Q: The target is a glutaredoxin domain-containing protein from Euphyllophyta: MTMMRSFSMAMLFFTLVSSISMVSSSPEAEFVKKTISSHKIVIFSKSSCPYCRRAKSVFGELDQVPHVVELDEREDGWNVQSALGEIVGRRTVPQVFINGKHIGGSDDTVEAHESGELAKLLGVSTKAEL

The starting design is a 72-residue minibinder: PNFTPEEIEELKEMVRELIEIIYDLLEEKGIKGAPRIGDILDLISEMVDAGHMPPDEGLRILIKIYRIVAAQ

Predicted starting complex, target first:
Amino acid sequence: MTMMRSFSMAMLFFTLVSSISMVSSSPEAEFVKKTISSHKIVIFSKSSCPYCRRAKSVFGELDQVPHVVELDEREDGWNVQSALGEIVGRRTVPQVFINGKHIGGSDDTVEAHESGELAKLLGVSTKAEL
Amino acid sequence: PNFTPEEIEELKEMVRELIEIIYDLLEEKGIKGAPRIGDILDLISEMVDAGHMPPDEGLRILIKIYRIVAAQ
Repeated sequence: MTMMRSFSMAMLFFTLVSSISMVSSSPEAEFVKKTISSHKIVIFSKSSCPYCRRAKSVFGELDQVPHVVELDEREDGWNVQSALGEIVGRRTVPQVFINGKHIGGSDDTVEAHESGELAKLLGVSTKAEL
Repeated sequence: PNFTPEEIEELKEMVRELIEIIYDLLEEKGIKGAPRIGDILDLISEMVDAGHMPPDEGLRILIKIYRIVAAQ
């Protein structure tokens, strides 16, 4: 009797854990989520993309060094880009994150910079130039 | 062809939607040119969003790309 109860509890526990893991456990999705949470500024990029360069230059103006993931330089880049698309609803690059918040693409980043929102999110003093 | 600001935003949304349809099709078909086509889709998206390409022109180009990919 004890063995049968222990087996049933173990089966229920493994079933529950497996279900939770499947929902959250794509290797590429976990990489995207970990990267976003581990760095202040993340840019998912392609090295051949001129608008990705534009997004990077915005952070240069703020004396900030983003963490850049160059999808076209990775063997798994296509799969990472697909996972990113599932998370943010768009598969295009660039995609920019600050403190885990999705800023958007190149145009969104420039607009946030021009409005002062990026400096605010980053806690930097570009307003001192006013 | 003068589009109102509301029509321009609608066309931009259609561009974004068609890009995602083409991305889905590339992934489904697994064609060998998919990464390079993805680079073209990214460029069109940013040029339309930045105002460097009229969104109706972007849509026309994307329809041609869709037909090529769908024929694979």

Where do they meet?

A: The binder's first helix lies against target W78, Q81, S82, R90 and R91. Its second helix meets target K46, Y51 and the loop from R90 to P94. All structures and binding outcomes here are computed, not measured.

Q: Is the binder's A34Y mutant predicted to bind more strongly than the start?

A: Yes, it appears to, and it becomes the current lead. A34, in a binder loop, rests against target W78, whereas the tyrosine has no lasting target contact. Binder K32 now meets W78, and binder D42 trades a hydrogen bond to the target's V93 backbone for one to Q81. Binder E27 loses its bonds to target S82 and R91. The benefit may be indirect; these contacts don't clearly explain it.

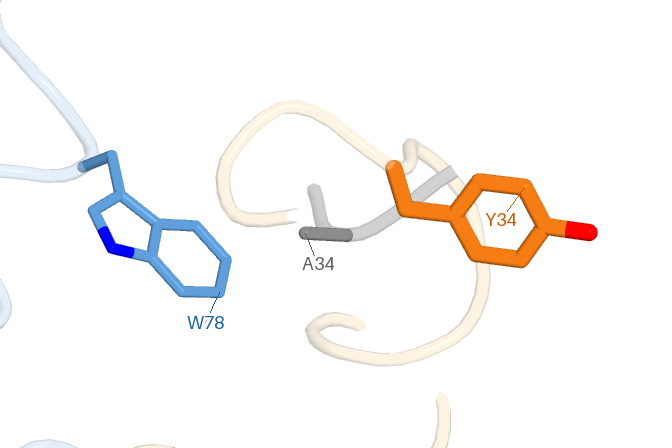
A34Y near target W78, with the old side chain gray, the new one orange and target residues blue. In every panel, a dashed line is a polar contact in that particular model; the text goes by what most predictions agree on, which may be fewer bonds.

Q: Do R16Y, D42F and S45L leave the target bound more firmly than the current lead does?

A: No, far less firmly in the prediction, with no reliable placement of the binder. In the lead, binder R16 sits near target R90 and binder S45 touches target T92. Binder D42 forms a salt bridge with target K46 and nestles against T92 and V93. Replacing that acid with a ring could be costly, but the three effects aren't separated.

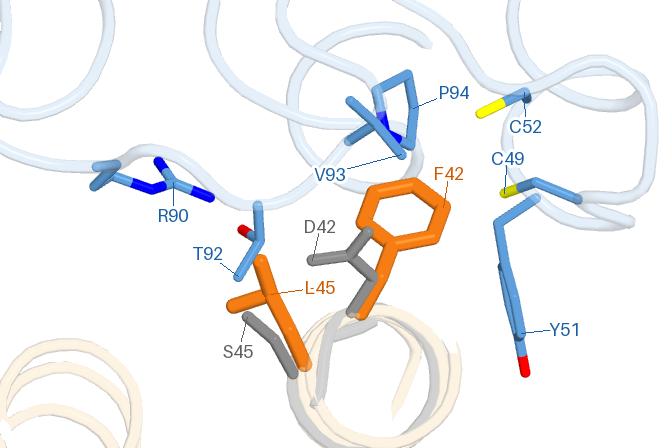
D42F and S45L overlaid on the lead's pose, near target R90, T92 and V93.

Q: If the lead carried just D42E, would binding get stronger?

A: No, it is predicted to weaken sharply, leaving the binding geometry uncertain. Glutamate keeps the charge but adds a carbon, suggesting that this second-helix position needs aspartate's short reach to pair with target K46 while fitting against T92 and V93.

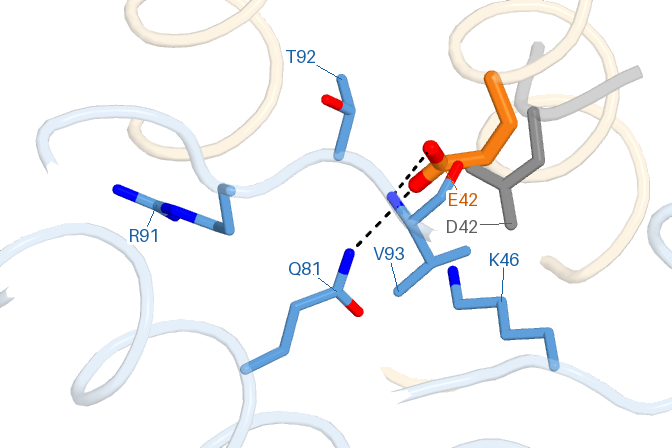
D42E among target K46, Q81, T92 and V93.

Q: Consider Y23Q, S45Q and H52I. Do they raise, lower or preserve binding?

A: They lower predicted binding greatly, and no dependable complex emerges. The lead's Y23, on the first helix, lies against target W78 and R91 and hydrogen-bonds to Q81. Its S45 touches target T92, and its loop residue H52 hydrogen-bonds to target Y51. Disturbing any of these might be responsible.

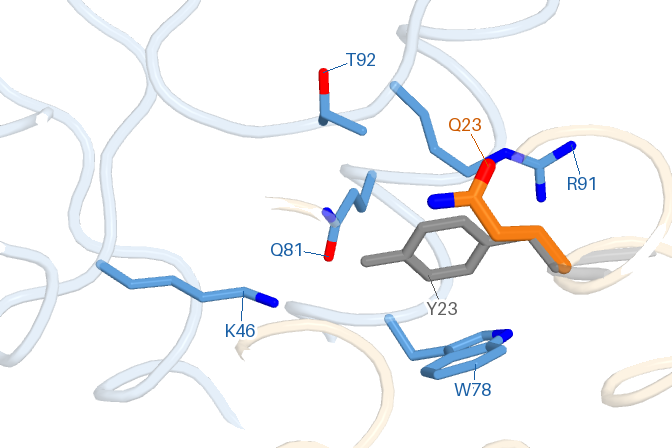
Y23Q overlaid on the lead's pose, near target W78, Q81 and R91.

Q: Suppose K32P, K64T and Y66F are introduced. What happens?

A: Modelled binding weakens. Binder position 32 loses its contact with target W78, while 64 and 66, on the third helix, have no steady target contact before or after. Binder E27 regains its hydrogen bond to target S82, and binder D42 loses its bond to target Q81. The loop mutation is the likeliest cause, though this mutant doesn't isolate it.

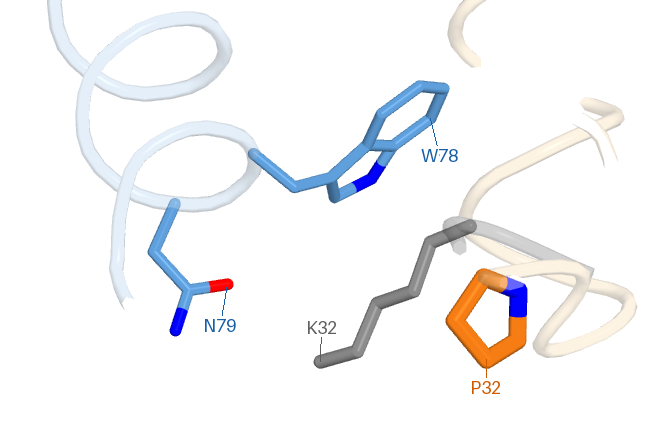
K32P beside target W78 and N79.

Q: Imagine the lead with R16Q, D24K and D39L. How would its affinity compare?

A: Predicted affinity is much lower. Glutamine at 16 replaces a like-charge encounter with a hydrogen bond to target R90, and binder S45 gains hydrogen bonds to target R90 and T92. However, the salt bridges from binder D24 to target R91 and binder D39 to target K46 disappear. Binder E20 also loosens its hold on R91, as does binder H52 on target Y51. The losses apparently outweigh the gains.

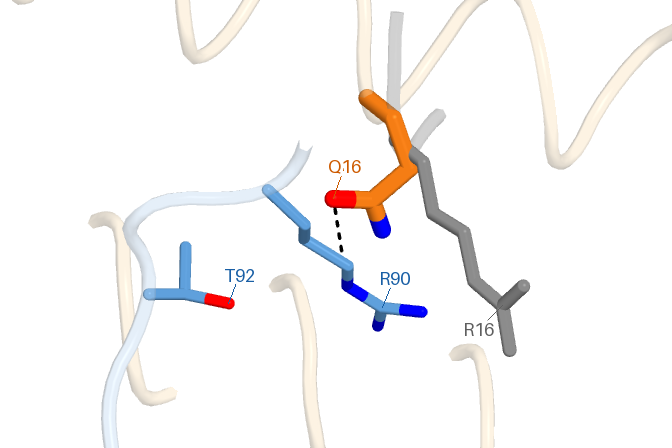
R16Q beside target R90 and T92.

Q: Is D39L alone predicted to strengthen binding?

A: No, it appears to weaken it greatly. This second-helix leucine touches target C49 but cannot pair with K46. Binder D42 also loses its bond to target Q81, and binder H52 its packing against target Y51. A hydrophobic contact seems a poor substitute for the salt bridge.

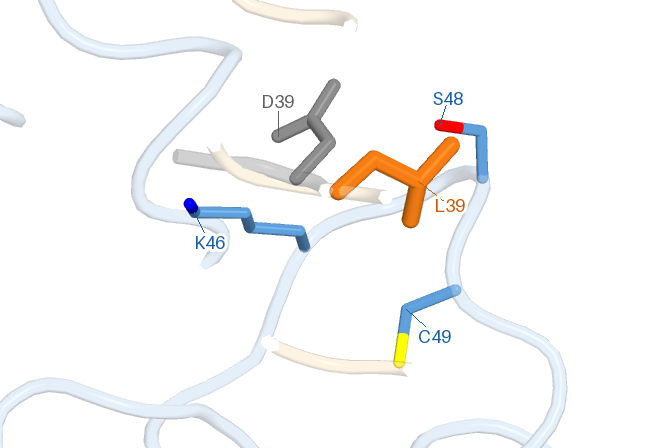
D39L near target K46, S48 and C49.

Q: Would Y23F, L41V and D42P hold the target more firmly?

A: No, far less firmly by prediction, and the mutant's position is unresolved. Phenylalanine lacks the hydroxyl for bonding to target Q81, while proline removes the acid facing target K46 and may distort the second helix. Binder L41 only grazes target T92 in the lead. No single mutation can be blamed.

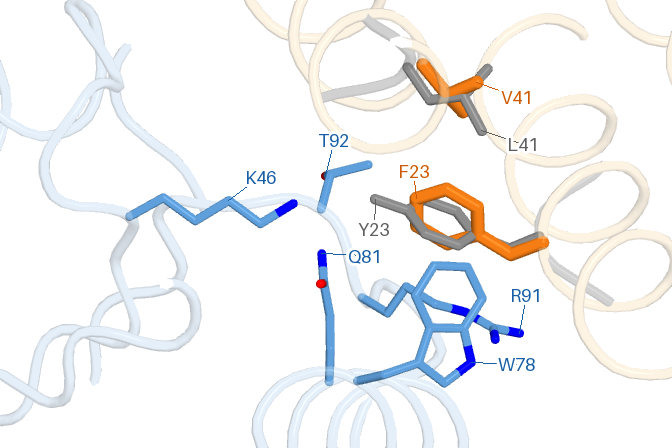
Y23F and L41V overlaid on the lead's pose, near target W78, Q81 and T92.

Q: If the lead carried K32P by itself, would binding get stronger?

A: No, it is expected to weaken instead. The loop again loses its contact with target W78, although binder E27 recovers its bonds to target S82 and R91. Lysine's long side chain may cover the indole usefully, or proline may constrain the loop unfavorably.

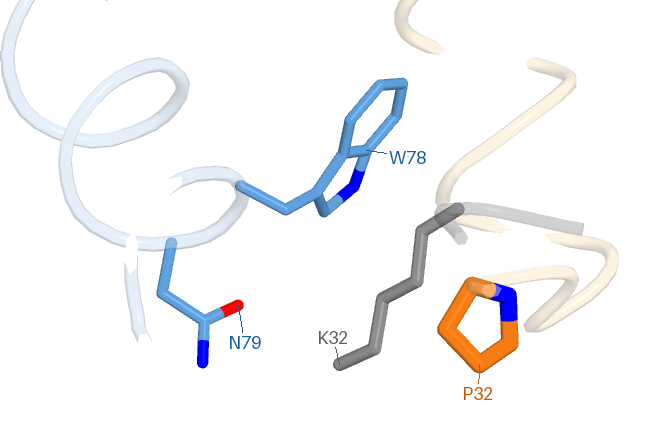
K32P with target W78 and N79.

Q: Consider E46Y. Does it raise, lower or preserve binding?

A: It lowers computed binding steeply, with no trustworthy arrangement of the pair. The lead's E46, on the second helix, fits against target Y51 and P94 and hydrogen-bonds to the S106 backbone. An aromatic ring may be too bulky there.

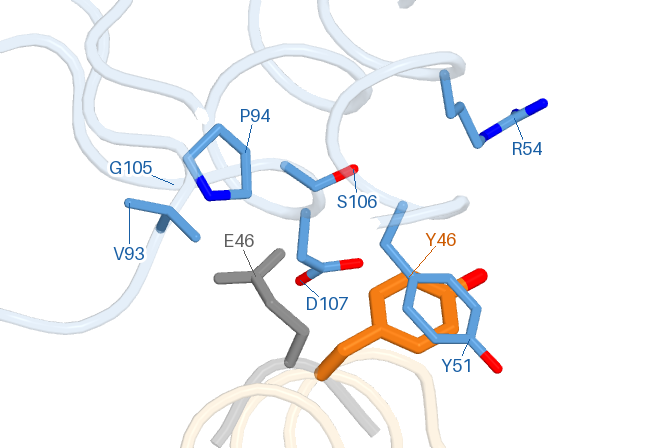
E46Y among target Y51, P94, S106 and D107.

Q: What would happen with Y23K, D42N and E46N together?

A: Predicted binding falls a long way, and the new contacts can't be read reliably. Lysine replaces a ring with a positive charge near target R91, and the asparagines remove the acids facing target K46 and S106. Their individual effects remain unknown.

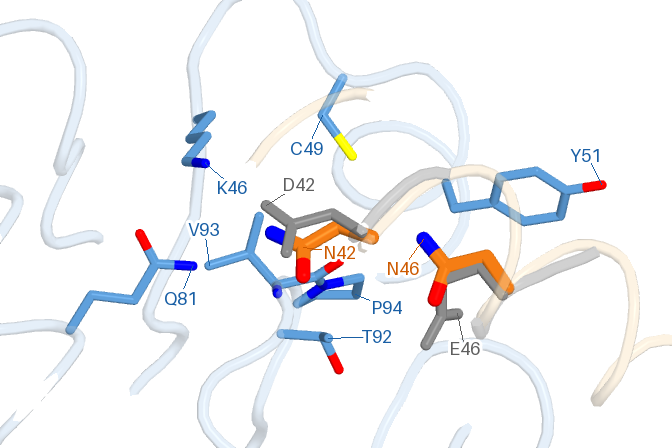
E46N and D42N overlaid on the lead's pose, near target K46, Y51 and V93.

Q: Imagine a mutant differing from the lead only by G38L. How does its affinity compare?

A: Expected affinity is far lower, without a settled binding mode. This second-helix glycine only brushes target K46, so its value may lie in leaving space that leucine would crowd.

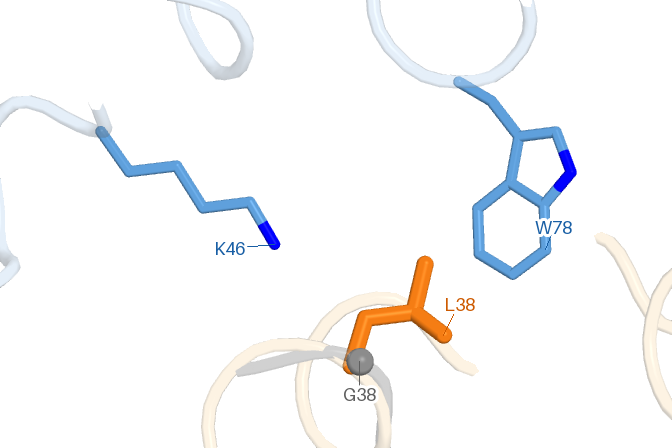
G38L overlaid on the lead's pose, near target K46 and W78.

Q: Is the Y23D mutant predicted to bind more strongly?

A: No, it appears to bind far more weakly, and its placement is doubtful. Aspartate probably cannot reproduce the ring's broad contact with target W78 and R91, or reach Q81.

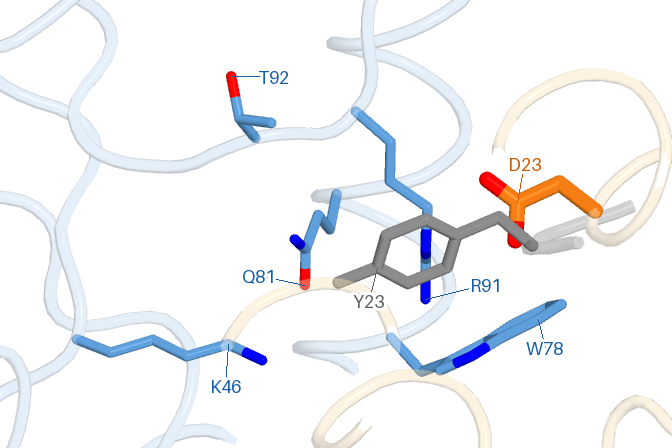
Y23D among target W78, Q81 and R91.

Q: Does E46I leave the target more firmly bound?

A: No, much less firmly as modelled, with no convincing fit. Isoleucine's branched, nonpolar side chain cannot hydrogen-bond to the target's S106 backbone. Alongside E46Y, this suggests a need for a slim polar group.

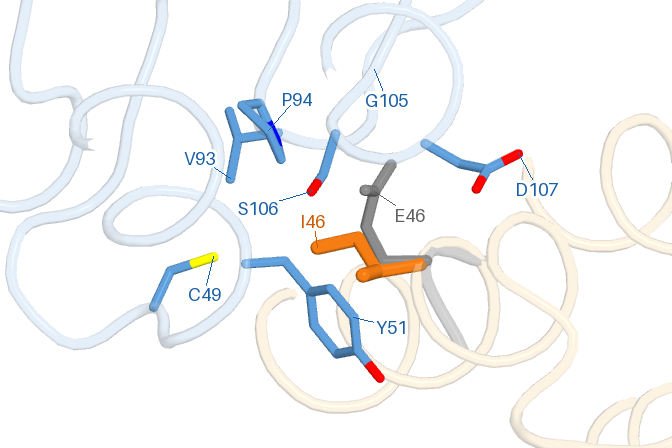
E46I overlaid on the lead's pose, near target Y51, P94 and S106.

Q: If the binder carried D42A, would binding get stronger?

A: No, predicted binding drops heavily, and the complex is poorly defined. Alanine can bond with neither target K46 nor Q81. Since glutamate also fares badly, both charge and length seem to matter.

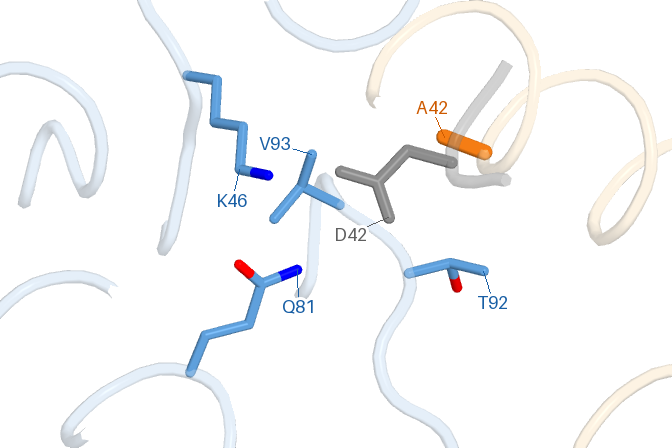
D42A among target K46, Q81, T92 and V93.

Q: Consider R16A, E20R and L26R. Which way does binding go?

A: Far down, in the prediction, with no credible docking. All three sit on the first helix. Alanine removes a positive charge near target R90, but E20R reverses the charge paired with target R91, and L26R puts a charge at a hydrophobic contact with target W78. Either arginine could be at fault.

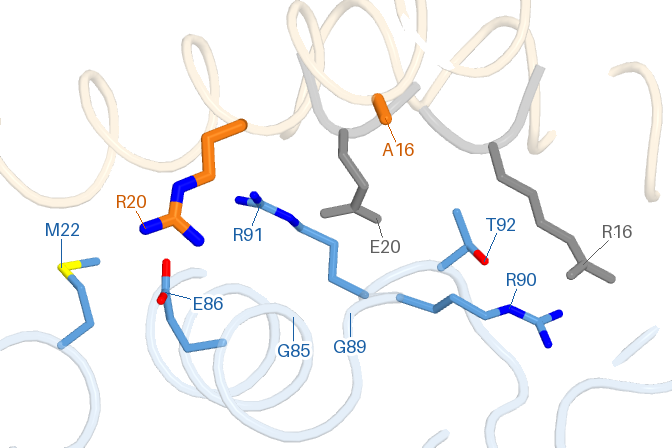
E20R and R16A overlaid on the lead's pose, near target R90 and R91.

Q: Suppose G38W, L43V and E46L are introduced. What happens?

A: Binding is expected to weaken severely, and the interface is uncertain. Tryptophan adds bulk near target K46, valine shortens a side chain touching target Y51, and leucine removes the group bonding to target S106. This fits the single mutations at 38 and 46, but says little about L43V.

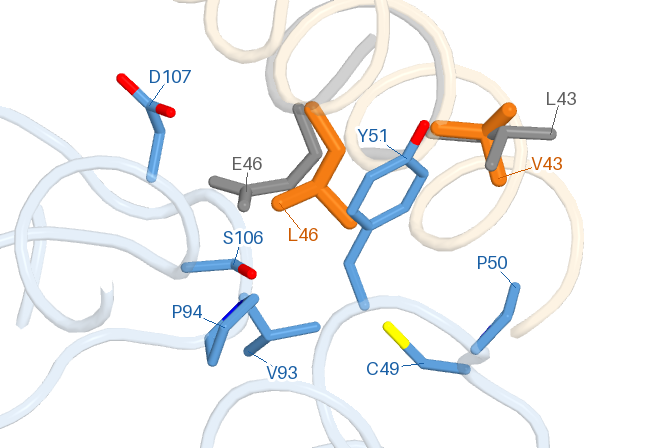
E46L and L43V overlaid on the lead's pose, near target Y51, P94 and S106.

Q: Imagine the lead with only M47S changed. How would affinity compare?

A: Predicted affinity is roughly unchanged, so the current lead stays. Methionine, on the second helix, lies against target Y51; serine keeps that contact and adds a hydrogen bond, perhaps offsetting its smaller surface.

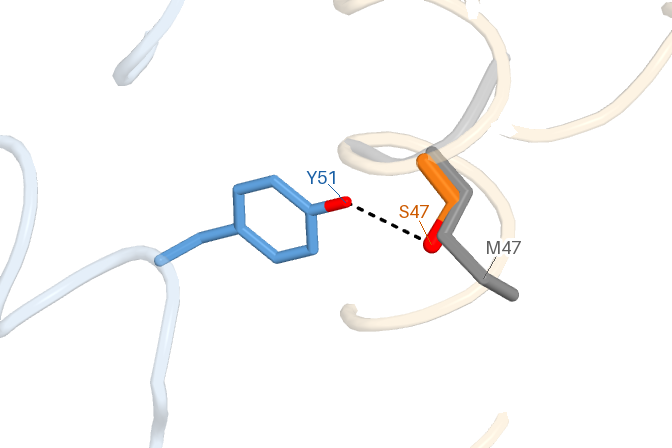
M47S beside target Y51.

Q: Is a mutant with E20Q, E27D and E46N predicted to bind more strongly?

A: Yes, it appears to, and it becomes the current lead. Binder Q20 now only skims target R91, giving up its salt bridge, backbone hydrogen bond and packing against R90. Binder D24 loses its bridge to R91 too. However, binder D27, on the first helix, pairs with R91 and hydrogen-bonds to target W78, both of which glutamate scarcely touches. Binder N46 stays against target Y51, leaves P94 and bonds to the backbone of V93 instead of S106. The shorter side chains may fit better, but no mutation can take sole credit.

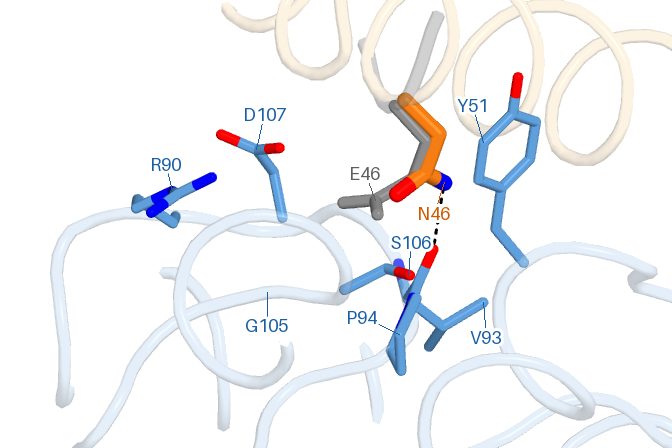
E46N among target Y51, V93, P94 and S106.

Q: Which design comes out best overall?

A: The one carrying A34Y, E20Q, E27D and E46N, predicted to bind far better than the start and with a confidently modelled interface: PNFTPEEIEELKEMVRELIQIIYDLLDEKGIKGYPRIGDILDLISNMVDAGHMPPDEGLRILIKIYRIVAAQ

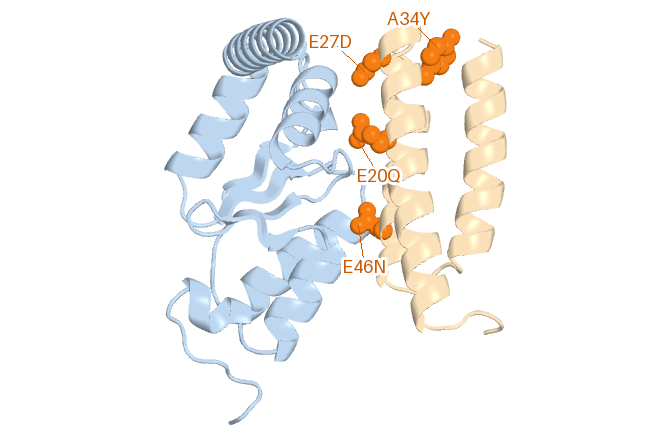
The final complex, with the target pale blue, the binder pale orange and side chains differing from the start as orange spheres.

Q: What does this target want from a binder?

A: The predictions favor acids facing its basic residues: binder D39 and D42 at target K46, with aspartate specifically at 42. The best design also pairs binder D27 with target R91 and binder D49 with target R90, though neither is tested alone.

Around target W78, they favor the binder's aromatic Y23 and long K32, accompanied by hydrophobic L26, with Y34 apparently helping indirectly. Binder L43, M47 and H52 surround target Y51, and 47 also accepts serine. Binder position 46 seems to suit a slim polar side chain that can bond to the target's backbone.

They disfavor bulk at binder position 38, proline at 32, tyrosine or isoleucine at 46, and loss of the ring at 23 or the aspartates at 39 and 42.